Engineer: The target is a DNA-binding transcriptional MerR regulator from Actinomycetes.

Target sequence: MDVRVKAEIGRVMKIGELAQRTGVSVRALRYYDEQGLLRPQRTPGGYREFDPRDVVLVARIQTLISAGLNTDLIAEVLHCFSDGGAGETPSPTCAEMVAELSAARDRMLGRIEQLEESCRLLAAIIDAAPQPA

Starting nanobody: QVQLVESGGGLVQAGGSLRLSCAASGSTGLSFIMGWYRQAPGKQRELVAVIDSDGITYYADSVEGRSTISSDNAKNTVYLQLSSLKPEDTAVYYCNAYRVSSGGGSGYYDYWGQGTQVTVSS

This is the structural model for those sequences.
């Protein structure tokens, strides 16, 4: 069981401060917690307390969302990779995760190709345009 | 399993600089956030800086502008450059590798080095 008590690390932050430091809305941060991408501790009053390292974790989650991954796949990415040694071993679902990551990469490469083609077409239109003078 | 070994600590005069190194054995991979914490006697361990595999960083307010965290993923090594050192920076500096645990409930994997002493004389 890999449970850690955050109170022993000293400074913690509440969801509002995490939102400010990451540029991510409080609603999105709550959603990430609900999806298991963040694991804040709770105060006795029920408020979430975050580790300062969660600033970087949120930035990573945002990068993966921008790459087109849904939260289920992001959870797999955050979970599946291990050092291959005495740590966690890949689960059977890690093969499905690799296939989904490959598909996402291929979609992104296809989008890049489309944008490059659009840029070439725009350049041709610009070059064919009548000179102002 | 991840093992972390710090080096580069020592005695330095106020205003000086040090570079700390943390060598990781085993793969920290894409799932780990690497970082540095410090602990002065009688105080709680506090964050100094963290970095992920894509180079995204976060610094504690107390060292922002005076520290730079970087990584060499090919060598599995993370560096902390400290400059403009103050006596208040005197502490044991710990390397950390962190990720969210799998499954339900709360939890994180934390791996810690044994620490390296930094002493800043006035």

Analyst: Every structure and change in binding here is predicted, not measured.

Engineer: Numbering sequentially, round one makes binder changes S27→N and S31→K in CDR1 and D52→Q in CDR2. The start has no reliable pose to show their contacts. Does binding improve or worsen?

Analyst: It is predicted to worsen. The pose stays uncertain, so contacts offer no explanation.

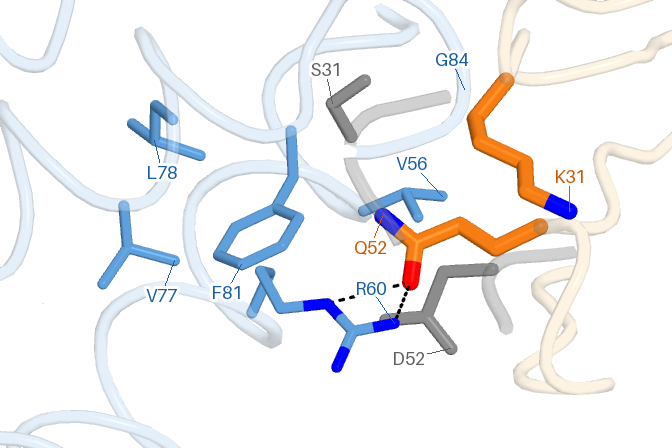
Binder changes D52→Q and S31→K near target V56, R60 and F81, with old side chains gray, new ones orange and target residues blue. In every panel, a dashed line is a polar contact in that particular model; some don't hold up in repeat predictions, and the text doesn't count them.

Engineer: From the start again, what's the effect of D52→Y with CDR3's Y98→Q and Y108→H?

Analyst: Negative, as modelled. There is still no dependable pose to interpret.

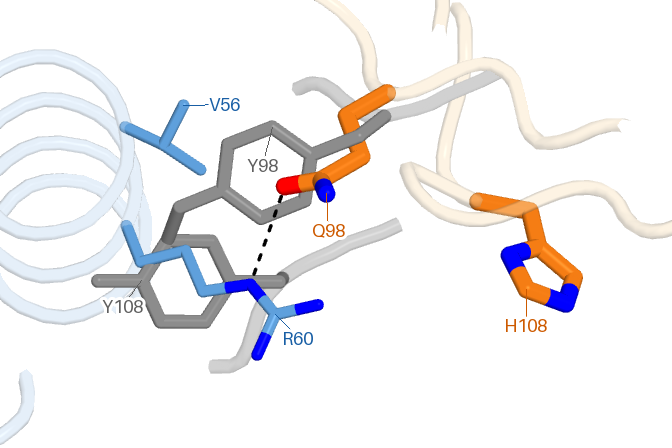
Y108→H and Y98→Q with target V56 and R60, the old binder laid onto the new pose.

Engineer: Where does CDR1's I33→L land relative to the start?

Analyst: Above it in predicted binding, becoming the current lead. A credible pose appears, with L33 against target V56 and L57. Leucine branches farther from the backbone, which may fit this hydrophobic helical patch better.

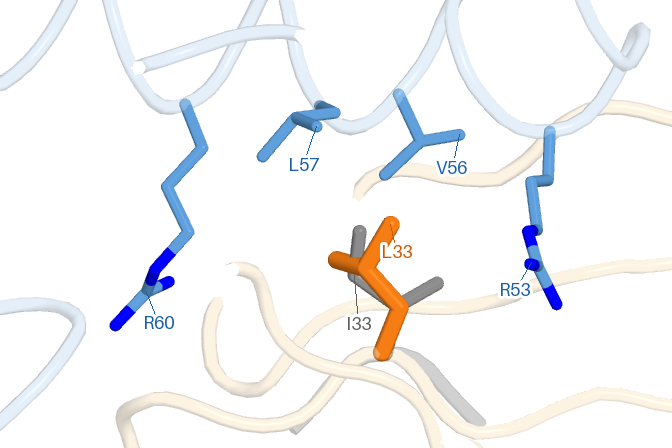
I33→L with target R53, V56, L57 and R60.

Engineer: CDR2's Y58 hydrogen-bonds to target R21 and rests against R21, P52 and V55. True or false: Y58→S binds less tightly than the current lead.

Analyst: True, far less tightly in the prediction, and the pose becomes unreliable. Serine keeps a hydroxyl but probably lacks the ring's reach and packing surface.

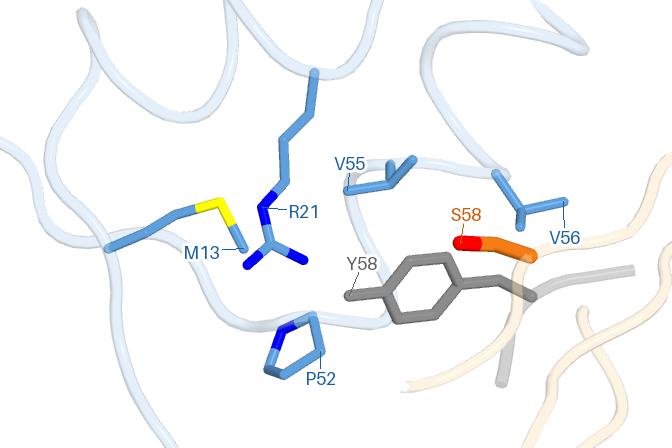
Y58→S with target R21, P52 and V55.

Engineer: Next come L30→F in CDR1, with S102→A and G103→R in CDR3. L30's backbone hydrogen-bonds to target R60, S102 lies against target H79, and G103 has no stable contact. Keep or toss?

Analyst: Keep; computed binding improves, making this the current lead. F30 retains the backbone bond and adds packing against target R60 and V77. R103 forms a salt bridge with target E76 and leans on H79, while A102 only grazes the target. The larger ring and new charge pair may both help, though neither is tested alone.

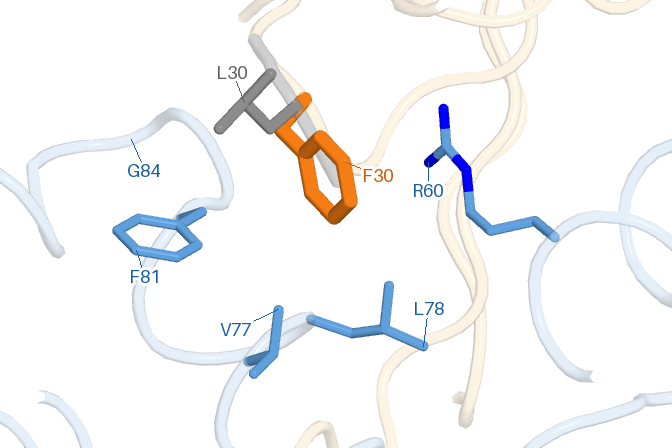
L30→F with target R60, V77, L78 and F81.

Engineer: Binder S31 brushes target V77, L78 and F81, Y98 lies against target R53, and R103 pairs with E76. After S31→V, Y98→W and R103→K, does it bind more or less avidly?

Analyst: Much less avidly, the prediction suggests, with no trustworthy pose. Lysine preserves the charge, but tryptophan might crowd R53; the three effects can't be separated.

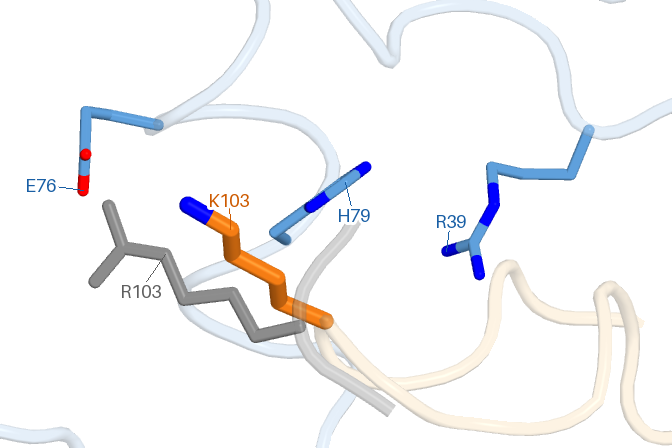
R103→K with target R39, E76 and H79.

Engineer: Do G29→S, S31→G and Y58→D improve or worsen binding? CDR1's G29 has no lasting contact, S31 makes its light ones, and Y58 holds target R21, P52 and V55.

Analyst: They worsen it greatly in the model. S29 stays free, G31's backbone bonds to target R60 while F30 loses that residue, and D58 merely skims target P52, V55 and V56. Losing the tyrosine is a plausible cause, given round four.

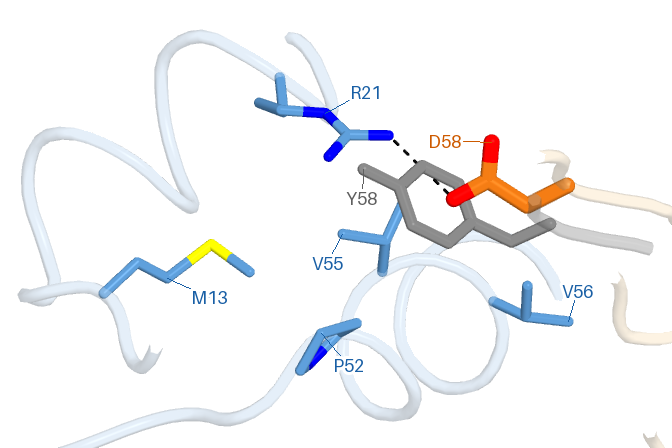
Y58→D with target R21, P52, V55 and V56.

Engineer: Binder D52 forms a salt bridge with target R60 and packs against V56; Y98 meets target R53, and CDR3's R99 meets target S82. What's the effect of D52→E, Y98→H and R99→Q?

Analyst: Strongly negative, by prediction, leaving no reliable pose. Glutamate's extra length could misplace the salt bridge, but either accompanying change could be responsible.

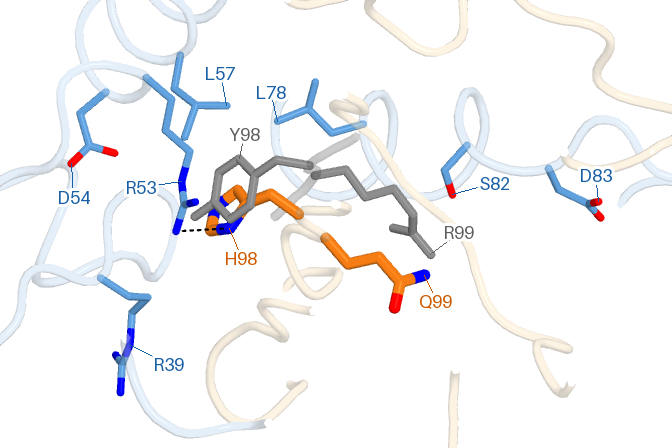
Y98→H and R99→Q with target R53, S82 and D83.

Engineer: Where does Y58→D with Y98→L land relative to the current lead? Those tyrosines contact the target around R21 and at R53, respectively.

Analyst: Far below it in predicted binding, without a convincing pose. Removing Y58 is again suspect, so this says little about leucine at 98.

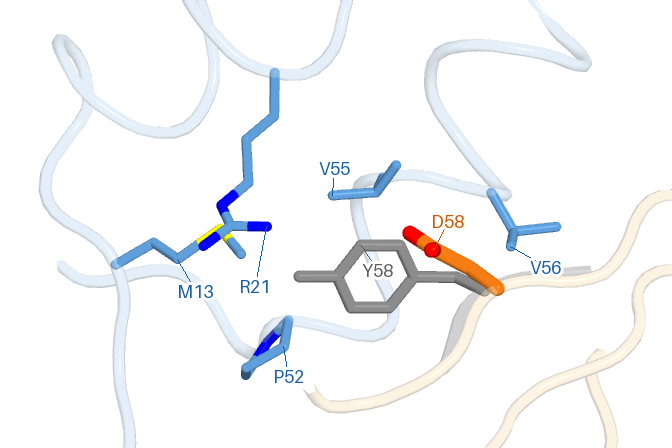
Y58→D with target R21, P52 and V55, the variant laid onto the earlier design's pose.

Engineer: CDR1's T28 has no steady partner, and S31 only brushes the target. True or false: T28→I with S31→G binds less tightly.

Analyst: True, by a wide computed margin. I28 finds no partner either, and G31's backbone bonds to target R60. Binder framework residue Y37 trades target D51 for R53, and binder F32 leaves target D83. These shifts don't clearly explain the drop.

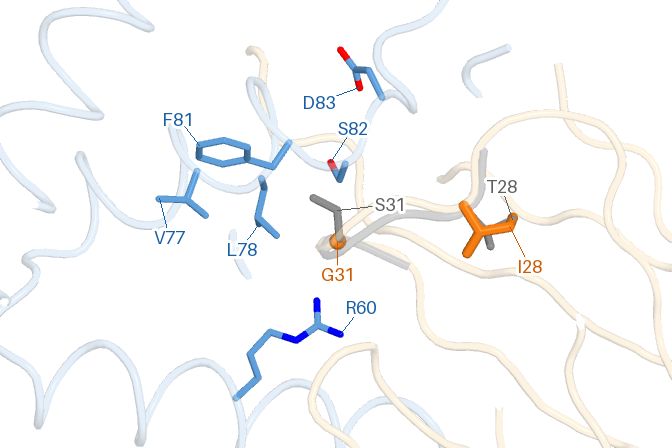
S31→G and T28→I with target R60, V77, L78 and F81.

Engineer: L33 sits against target L57, CDR2's T57 grazes target V56, and CDR3's V100 meets target L37 and R39. L33→F, T57→N and V100→F: keep or toss?

Analyst: Toss; predicted binding falls sharply and the pose becomes uncertain. Phenylalanines may be too bulky where smaller aliphatic side chains already fit, though no change is isolated.

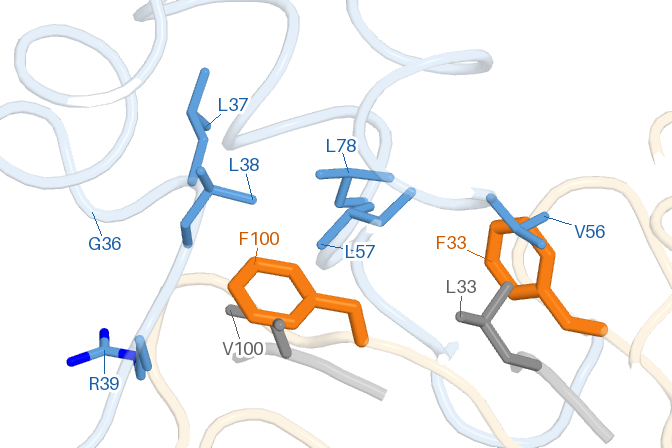
V100→F and L33→F with target L37, R39, V56 and L57.

Engineer: After G29→S at that noncontacting position and Y58→D beside target R21, P52 and V55, is binding more or less avid?

Analyst: Much less avid, as modelled, with no dependable pose. The missing ring is again the likelier cause.

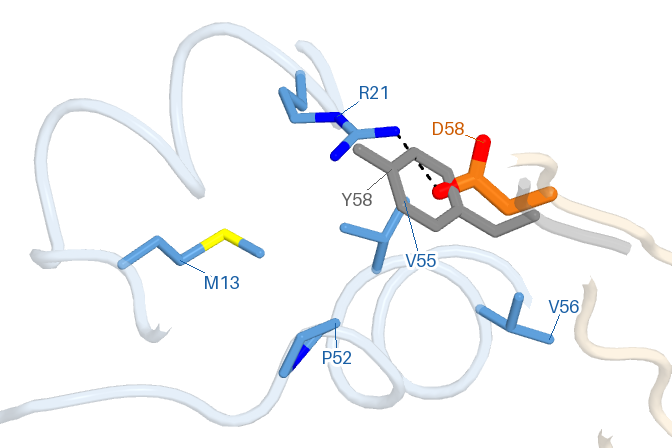
Y58→D with target R21, P52 and V55.

Engineer: Does S31→G with Y98→L improve or worsen binding? S31 skims target V77, L78 and F81, and Y98 rests on target R53.

Analyst: It improves predicted binding and becomes the current lead. G31 grazes target F81 and S82, and L98 still packs against R53. Binder Y37 moves from target D51 to R53, while V100's backbone hydrogen-bonds to target S82 and binder S101 to target D83. Smaller side chains may let the loops settle closer. Both changes appeared in losing combinations, so context seems to matter, and neither earns sole credit.

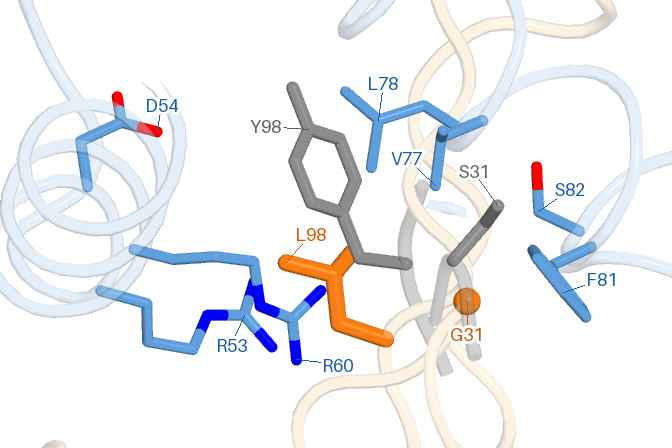
Y98→L and S31→G with target R53, F81 and S82.

Engineer: A102 packs against target A75 and L78, its backbone bonded to target R39. What's the effect of A102→Y?

Analyst: Neutral, in the prediction, so alanine stays. Y102 keeps the R39 bond, adds a backbone bond to target D83, and lies against target L37, L78 and S82. However, binder R99 and V100 lose their hold on S82, so gains and losses may cancel.

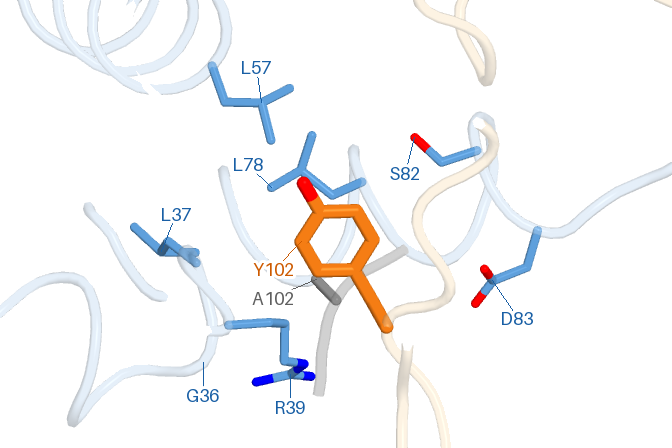
A102→Y with target L37, R39, L78, S82 and D83.

Engineer: Where does Y58→D alone land against the current lead, whose tyrosine still bonds to target R21 and covers P52 and V55?

Analyst: Far below it in computed binding. D58 forms a salt bridge with R21 and keeps V55, but loses P52. The pose shifts, and binder S101 and R103 lose hydrogen bonds to target D83 and Q35. A charge pair apparently cannot replace the ring's packing.

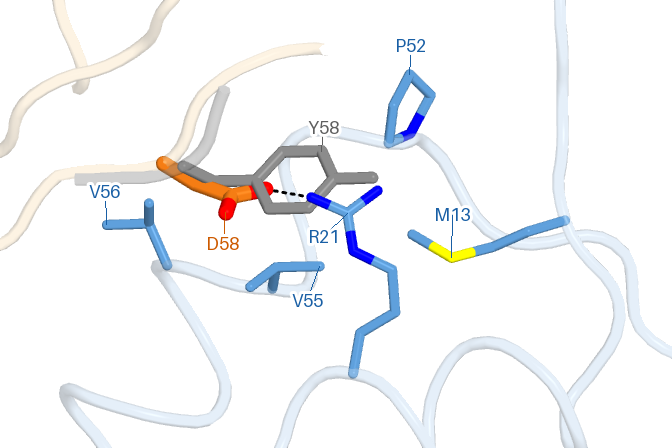
Y58→D with target R21, P52 and V55.

Engineer: Which design is best overall?

Analyst: The round thirteen design, carrying L30→F, S31→G, I33→L, Y98→L, S102→A and G103→R. It is predicted to bind far better than the start, with moderate confidence in its interface.

Final sequence: QVQLVESGGGLVQAGGSLRLSCAASGSTGFGFLMGWYRQAPGKQRELVAVIDSDGITYYADSVEGRSTISSDNAKNTVYLQLSSLKPEDTAVYYCNALRVSARGGSGYYDYWGQGTQVTVSS

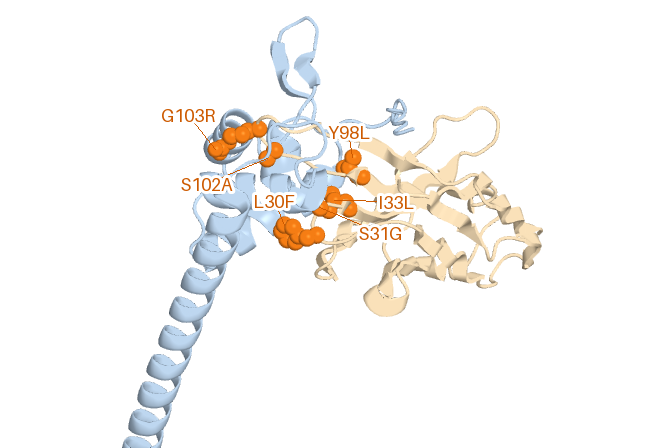
The whole final complex, with the target pale blue, the binder pale orange and side chains differing from the start as orange spheres.

Engineer: What does this target want from a binder?

Analyst: The predictions most clearly favor tyrosine at binder 58, against target R21, P52 and V55, and leucine at 33, beside target V56. With less isolated evidence, they favor F30 over target R60, V77 and F81, and compact hydrophobic L98 and V100 against target R53 and L57.

Modelled charge pairs surround that packing: binder D52 with target R60, D61 with R21, D110 with R53, R99 with D83, and R103 now with D72. Binder Y37 and N96 also hydrogen-bond to target R53, and Y108 to target D54.

The predictions argue against serine or aspartate at 58 and, more tentatively, bulkier rings at 33, 98 and 100. Tyrosine at 102 is tolerated but brings no expected gain.